# Side-chain edits to a minibinder against the chi subunit of DNA polymerase III

A tryptophan on a target helix is the landmark of this binding site, which also includes a loop rich in leucine, phenylalanine and proline, and a few polar and charged side chains. The target is the chi subunit of DNA polymerase III from Pseudomonadota, and the binder has 72 residues. All structures and outcomes here are computed from models of the interface, and none is measured.

Target sequence: MARVQFYHNAENPLALACELAARAYASGRRVAVRVPGPAAARELDQLLWSFEPLLFVPHVMADAPLAARTPVVIGDAARTTRWPHAELLFNLADDIPPDFERFRMLVEIVGQSEAMKIPARARWAHYKQRELPLQAFDAVRREAL

Starting binder: HFTPEERADLEQLLARAQGFIDKKKDDDALIFFDRLAKRPKYRSLVDVVGRFIKENVPGLSDEVDAIIEEVR

Predicted structure:
Amino acid sequence: MARVQFYHNAENPLALACELAARAYASGRRVAVRVPGPAAARELDQLLWSFEPLLFVPHVMADAPLAARTPVVIGDAARTTRWPHAELLFNLADDIPPDFERFRMLVEIVGQSEAMKIPARARWAHYKQRELPLQAFDAVRREAL
Amino acid sequence: HFTPEERADLEQLLARAQGFIDKKKDDDALIFFDRLAKRPKYRSLVDVVGRFIKENVPGLSDEVDAIIEEVR
């Protein structure tokens, strides 16, 4: 049964995704990151490369030849229909990820704009109607270390 | 042979590769190499870092060579 976590109110959703992916990698977890388009994919790629001088998070695009061997894969929601991973799925796109139940955990990452919040409320209602284990976190309070 | 900036970059790249090698994370080392080889900043360092990985993880030699050929 897939568990769902919502990180809402993120000041920078891609930066939060980078932090969460790095933590997951450090704990030996594989991550699929679902982004809304190619611009977000390029930005996340740059963030993961430059995240920390001492920390390289191995990452490639989901359609790359090495994807199945890579701890973090990035996929554009419109182009990526299958993922090589089944542990963590991070969703930054506006719709319900296809086949998300195959993952142990779905992590929803939602920014502060109404354009992101409105579709996210619909996804929350869907997961709740499905009676999935569901938790919410305020990303700002979490980042106030 | 290398500029001071290139030597500093090389030291960082080799330290990263060594970290994966020490942890026996061969796939992560290969992915690290694939990503650095495609960045223009490191173009002059690709052959040296590739050789380092092949010497320490001979099982990756063919894949490292393929990446080097792809970016030439």

The binder's first helix meets the target loop from Pro53 to Pro58. Its second helix runs across the site from target Arg69 and Leu66 to Trp49, and its fourth supplies a salt bridge to Arg69. Each trial edits the current lead, meaning the best binder so far, which at first is the starting design.

## 1. Positions 20 and 36

The edits are phenylalanine 20 to proline and leucine 36 to arginine. Phe20 rests on target Phe56 and Pro58, and Leu36 on target Trp49. Predicted binding is sharply reduced, and the model finds no reliable placement for the binder. Proline may disrupt the first helix, and arginine puts a charge at a nonpolar contact, so either could be responsible.

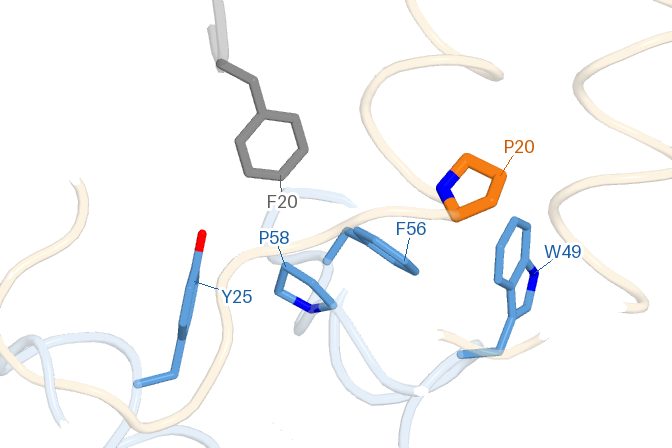
Phenylalanine 20 to proline, overlaid on the lead's pose near Trp49, Phe56 and Pro58, with the old side chain gray, the new one orange and target residues blue. The close-ups each come from a single predicted structure, whose polar contacts are dashed; the text goes by what most predictions agree on, which may be fewer bonds.

## 2. Positions 30 and 39

This trial changes leucine 30 to tryptophan and arginine 39 to isoleucine. The original residues touch target Leu66 and Trp49, respectively. The variant is expected to be a much weaker binder. Its docking is uncertain, but tryptophan may be too bulky beside Leu66, and isoleucine cannot lie along an aromatic ring as arginine can.

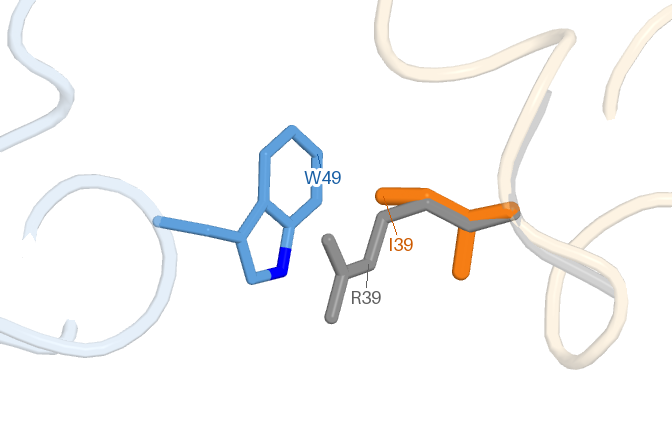
Arginine 39 to isoleucine, overlaid on the lead's pose beside target Trp49.

## 3. Positions 28 and 31

Aspartate 28 to glutamate is paired with isoleucine 31 to leucine. Asp28 hydrogen-bonds to target Tyr25, Ile31 touches target Thr70, and both contact Pro58. By the model, the variant is far less likely to bind, and no dependable complex emerges. Both edits preserve chemical character, which suggests that length or branching matters around Pro58.

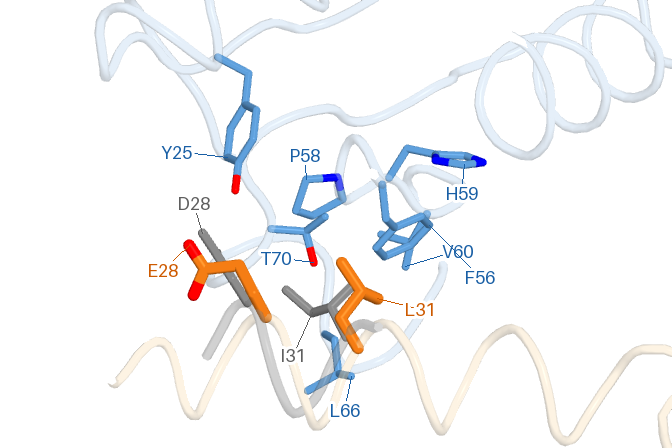
Isoleucine 31 to leucine and aspartate 28 to glutamate, with target Tyr25, Pro58 and Thr70.

## 4. Positions 27 and 60

The edits are aspartate 27 to threonine and leucine 60 to tryptophan. Asp27 forms a salt bridge with target Arg69, while Leu60, in the fourth helix, has no persistent target contact. The pair is computed to be strongly unfavorable, leaving the binding geometry unresolved. Threonine lacks the charge for the bridge, and tryptophan could disturb the binder's own fold.

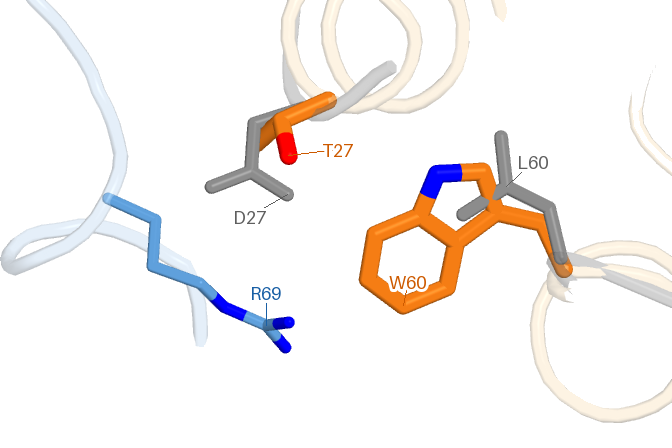
Aspartate 27 to threonine and leucine 60 to tryptophan, with target Arg69.

## 5. Positions 31 and 60

Isoleucine 31 to histidine accompanies leucine 60 to aspartate. Of the two, only Ile31 steadily touches the target, at Pro58 and Thr70. The variant is predicted to bind much more weakly and cannot be placed with confidence. Both edits replace hydrocarbon with polar groups, plausibly at a cost to interface packing or to the fold.

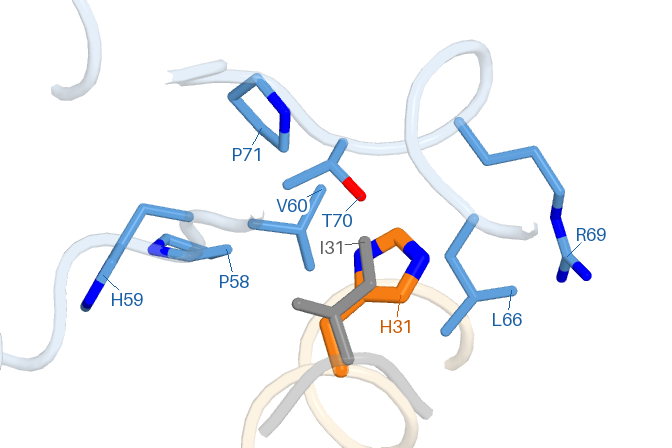
Isoleucine 31 to histidine, with target Pro58, Leu66 and Thr70.

## 6. Positions 28 and 30

This trial changes aspartate 28 to lysine and leucine 30 to valine. Asp28 contacts target Tyr25 and Pro58, and Leu30 meets target Leu66. Predicted binding is greatly reduced, with no trustworthy new contacts to inspect. Possible causes are that lysine cannot accept a hydrogen bond from Tyr25 and that valine has less reach than leucine.

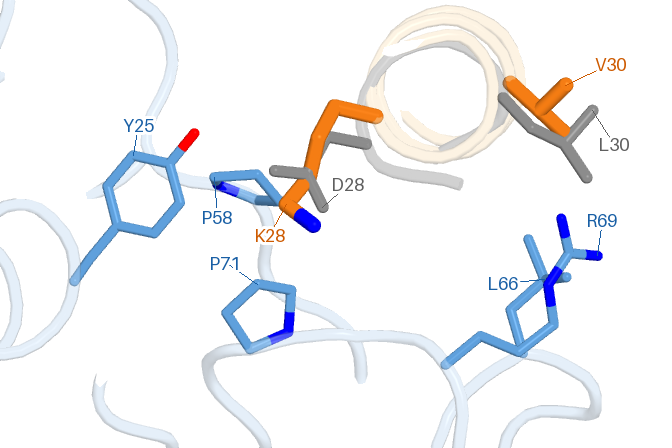
Aspartate 28 to lysine and leucine 30 to valine, with target Tyr25, Pro58 and Leu66.

## 7. Positions 31 and 42

The edits are isoleucine 31 to leucine and tyrosine 42 to threonine. Ile31 lies against target Pro58 and Thr70, and Tyr42 reaches from a loop to target Trp49. A much weaker binder is expected, and its orientation is uncertain. Losing the aromatic ring may matter. Leucine at 31, shared with trial 3, is also suspect, though neither trial isolates it.

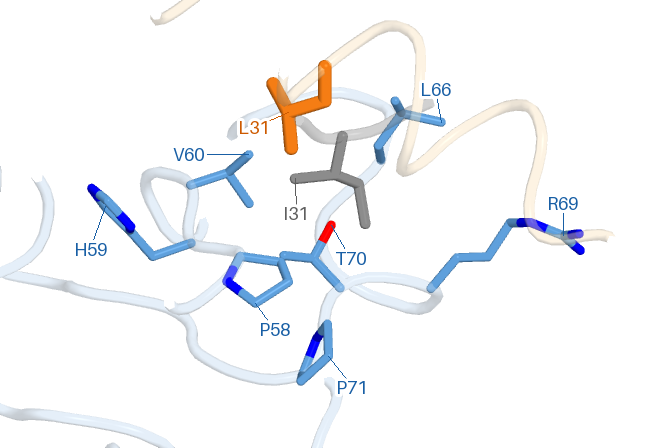
Isoleucine 31 to leucine, with target Pro58, Leu66 and Thr70.

## 8. Position 69

Glutamate 69 to alanine alters a residue of the binder's fourth helix that has no regular partner on the target. Predicted binding is essentially unchanged, and the edit is not kept. Alanine has no partner either, so the position probably contributes little to the interface.

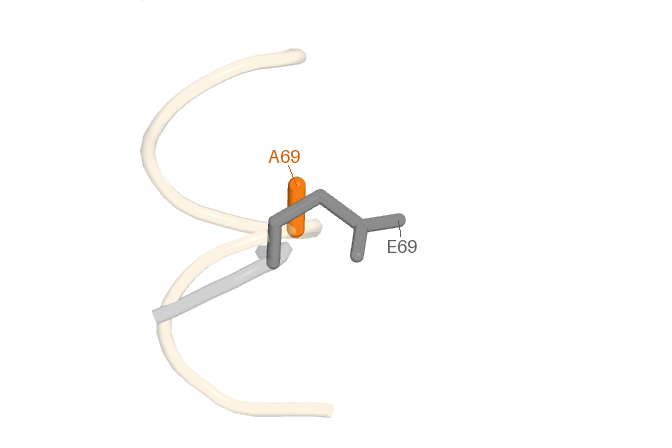
Glutamate 69 to alanine, with no target residue near enough to draw.

## 9. Position 16

The edit is arginine 16 to lysine, in the first helix. Arg16 hydrogen-bonds to the backbone of target Pro53 and leans on Leu54. The variant is predicted to bind more tightly and becomes the current lead. Lysine makes the same contacts, so these do not explain the gain. Its smaller charged tip may simply fit the loop better.

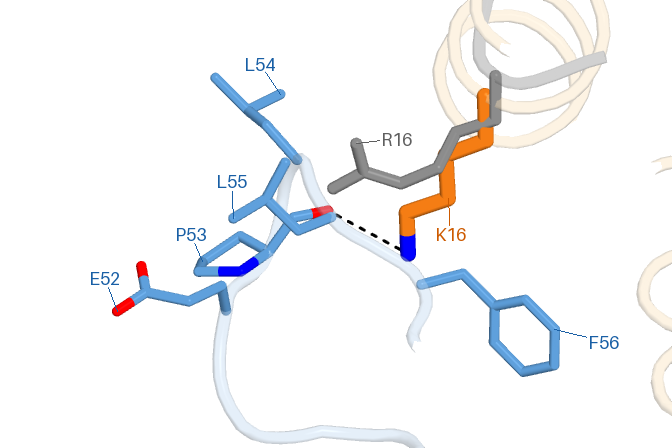
Arginine 16 to lysine, with target Pro53, Leu54 and Leu55.

## 10. Position 30

Leucine 30 to phenylalanine replaces a side chain that only grazes target Leu66 and Arg69 in the current lead. The edit is computed to be highly unfavorable. Phe30 does settle against Leu66, but binder Asp27 loses its packing with Arg69. The ring may crowd this edge of the site, as the tryptophan of trial 2 might.

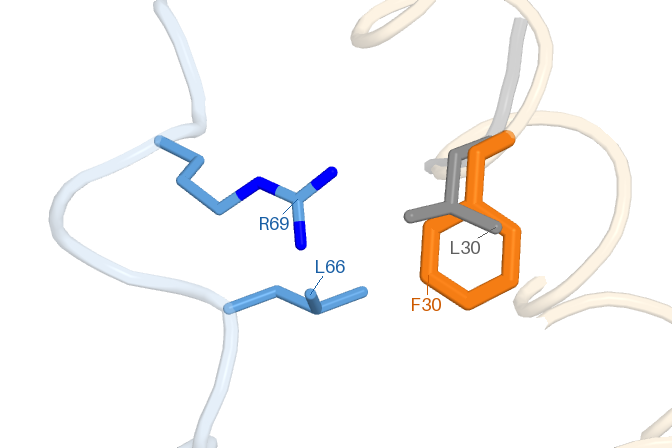
Leucine 30 to phenylalanine, with target Leu66 and Arg69.

## 11. Position 36

Leucine 36 to valine shortens a side chain that sits against target Trp49. The variant is about as likely to bind, by the model, and the current lead stays. Val36 only brushes Trp49, while binder Arg35 gains a hydrogen bond to target His59. The two changes may offset each other.

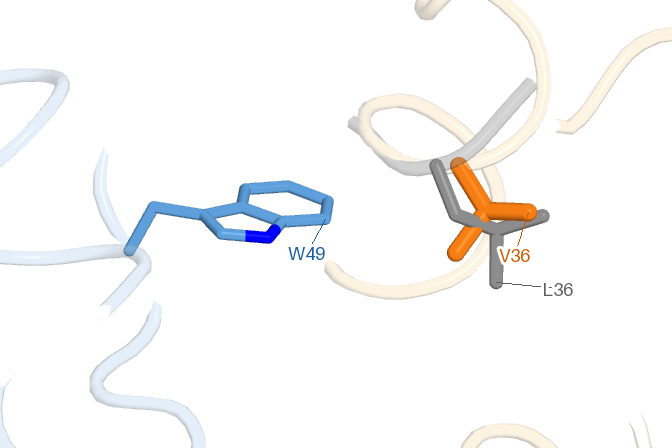
Leucine 36 to valine, with target Trp49.

## 12. Positions 32 and 39

The edits are phenylalanine 32 to methionine and arginine 39 to tyrosine. Phe32 contacts target Phe56, and Arg39 contacts target Trp49. Predicted binding is steeply reduced, and the modelled complex is unreliable. The loss of either a ring beside Phe56 or a positive charge beside Trp49 could account for this.

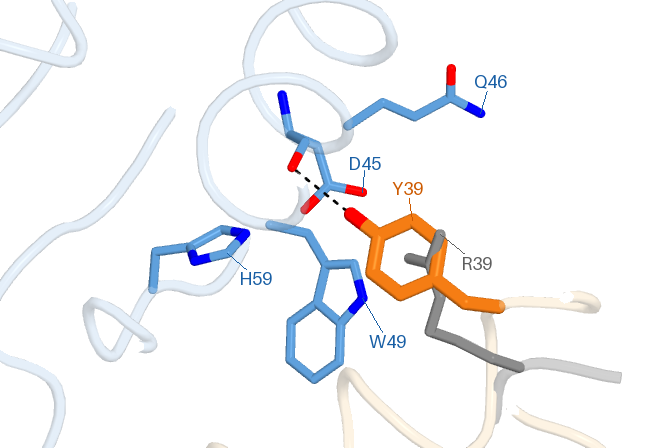
Arginine 39 to tyrosine, with target Asp45, Gln46 and Trp49.

## 13. Positions 30 and 32

Leucine 30 to valine is combined with phenylalanine 32 to histidine. Leu30 lightly touches target Leu66 and Arg69, and Phe32 lies against target Phe56. The variant is far less likely to bind, by the model, which settles on no clear arrangement. Histidine may be too polar for Phe56, although valine at 30, also present in trial 6, could contribute.

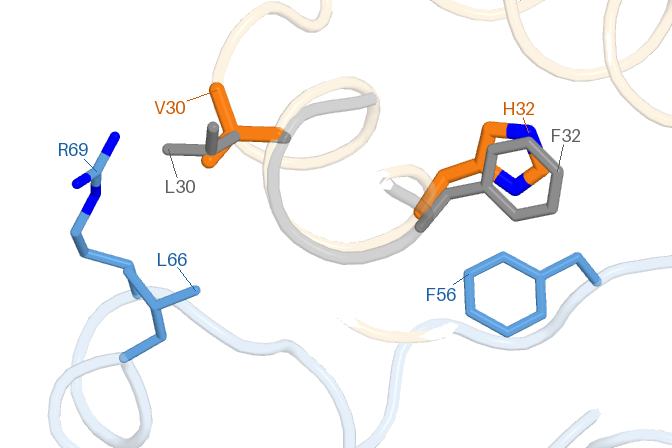
Phenylalanine 32 to histidine and leucine 30 to valine, with target Phe56, Leu66 and Arg69.

## 14. Positions 25 and 35

This trial changes lysine 25 to leucine and arginine 35 to methionine. Binder Lys25, in a loop, skims target Tyr25. Arg35 forms a salt bridge with target Asp45, touches Trp49 and Phe56, and hydrogen-bonds to the His59 backbone. The variant is predicted to bind far more weakly.

Leu25 has no lasting contact, and Met35 touches Trp49, Phe56 and His59 without either polar bond. Binder Leu30 gains packing with target Leu66, but binder Lys16, Phe20 and Asp28 lose theirs with target Leu54, Pro58 and Tyr25, respectively. The missing salt bridge is a plausible cause, though the edits are not separated.

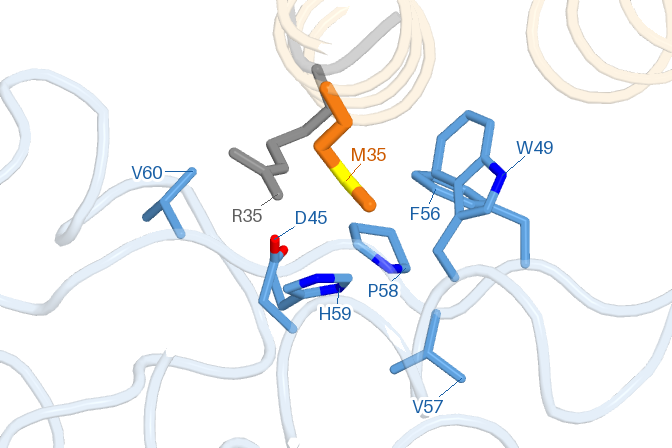
Arginine 35 to methionine, with target Asp45, Trp49, Phe56 and His59.

## 15. Position 35

Arginine 35 to lysine is tried alone, at the same contacts with target Asp45, Trp49, Phe56 and His59. Predicted binding is about the same, and the current lead is retained. Lys35 keeps the salt bridge and lies against all three rings. Binder Leu30, Ile31 and Phe32 add contacts with target Leu66, Phe56 and Trp49, respectively, without evident benefit. Either positive side chain appears to serve here.

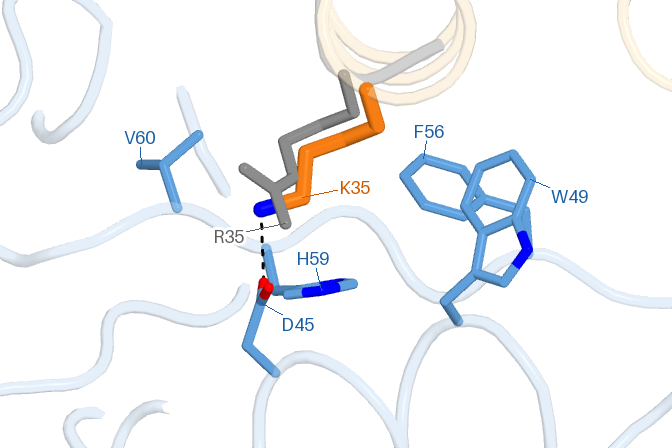
Arginine 35 to lysine, with target Asp45, Trp49, Phe56 and His59.

## 16. Positions 15 and 31

The edits are alanine 15 to arginine and isoleucine 31 to valine. Ala15 has no consistent target contact, while Ile31 touches target Pro58 and Thr70. The variant is expected to be a stronger binder, and both edits are carried forward.

Val31 keeps both contacts and adds target Leu66, Arg15 grazes target Leu54, and binder Lys16 gains target Leu55. Valine retains isoleucine's branching near the backbone in a smaller volume, which may let the helix seat better. A contribution from Arg15 is also possible.

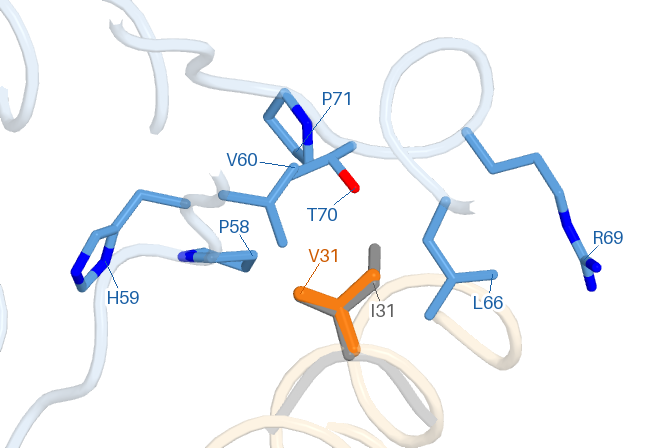
Isoleucine 31 to valine, with target Pro58, Leu66 and Thr70.

## 17. Positions 19 and 35

Glycine 19 to arginine is paired with arginine 35 to lysine. Gly19 makes no sustained target contact, and Arg35 engages target Asp45, Trp49, Phe56 and His59. Predicted binding is improved, and this variant becomes the current lead.

Arg19 reaches target Leu55, while Lys35 keeps the salt bridge and ring contacts and hydrogen-bonds to His59. Binder Val31 and Phe32 gain target Phe56 and Trp49, respectively. The neutral result for lysine in trial 15 hints that Arg19 matters, perhaps also by steadying the helix, but the lead has since changed and the credit remains uncertain.

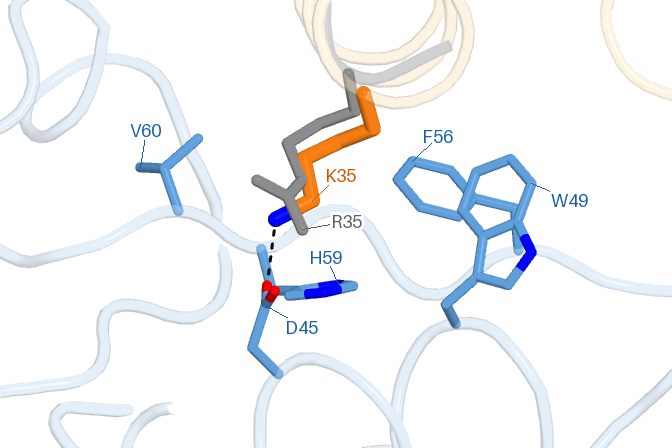
Arginine 35 to lysine, among target Asp45, Trp49, Phe56 and His59.

## 18. Position 16

Lysine 16 to arginine restores the starting residue where Lys16 meets the target's Pro53 backbone and Leu54. The variant is predicted to bind more weakly, so lysine stays. Arginine keeps both contacts, again leaving the difference unexplained, but the preference agrees with trial 9.

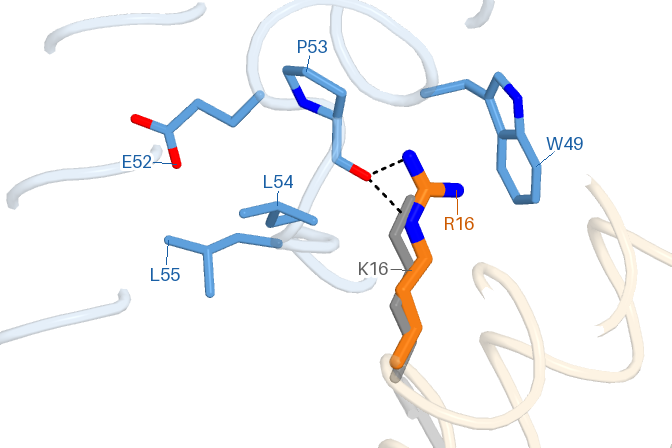
Lysine 16 to arginine, with target Pro53, Leu54 and Leu55.

## 19. Position 16

The edit is lysine 16 to methionine. Lys16 hydrogen-bonds to the backbone of target Pro53 and rests on Leu54. The change is computed to be unfavorable and is not kept. Met16 shifts to target Leu55 and Phe56, and binder Arg19 gains a hydrogen bond to the Leu54 backbone. These apparently do not make up for lysine's contacts, including a hydrogen bond that methionine's side chain cannot donate.

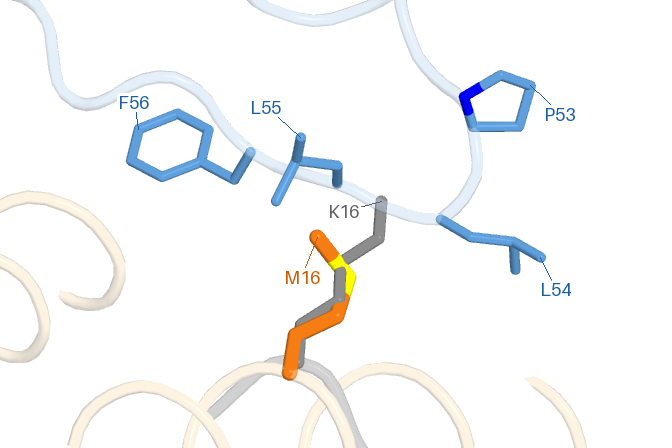
Lysine 16 to methionine, with target Pro53, Leu54, Leu55 and Phe56.

## The final design

The best design is the lead from trial 17: HFTPEERADLEQLLRKAQRFIDKKKDDDALVFFDKLAKRPKYRSLVDVVGRFIKENVPGLSDEVDAIIEEVR

It carries alanine 15 to arginine, arginine 16 to lysine, glycine 19 to arginine, isoleucine 31 to valine and arginine 35 to lysine. It is predicted to bind far more tightly than the starting design, and its interface is modelled with confidence.

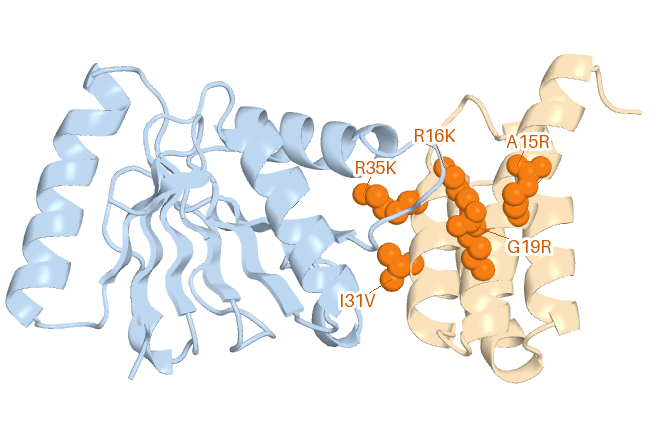
The final complex, with the target pale blue, the binder pale orange and side chains that differ from the start as orange spheres.

## What this target wants from a binder

The predictions favor a nonpolar center, with binder Phe20, Val31 and Phe32 covering target Phe56 and Pro58. At binder position 35 they favor lysine or arginine, which can pair with target Asp45 while lying against Trp49. Binder Leu36, Arg39 and Tyr42 also surround that tryptophan, and valine is tolerated at 36.

Along the target loop from Pro53 to Leu55, the model prefers lysine at binder position 16 to arginine or methionine. Arginines at 15 and 19, like valine at 31, are supported only as parts of paired edits. Elsewhere, the favored designs keep binder Asp28 for target Tyr25, binder Asp27 and Glu63 for target Arg69, and a modestly sized leucine at 30 for target Leu66.

The clearest predicted liability is phenylalanine at 30. Paired edits also argue, less directly, against proline at 20, tryptophan or valine at 30, leucine or histidine at 31, an uncharged residue at 35, and replacing binder Asp27, Asp28, Phe32, Arg39, Tyr42 or Leu60.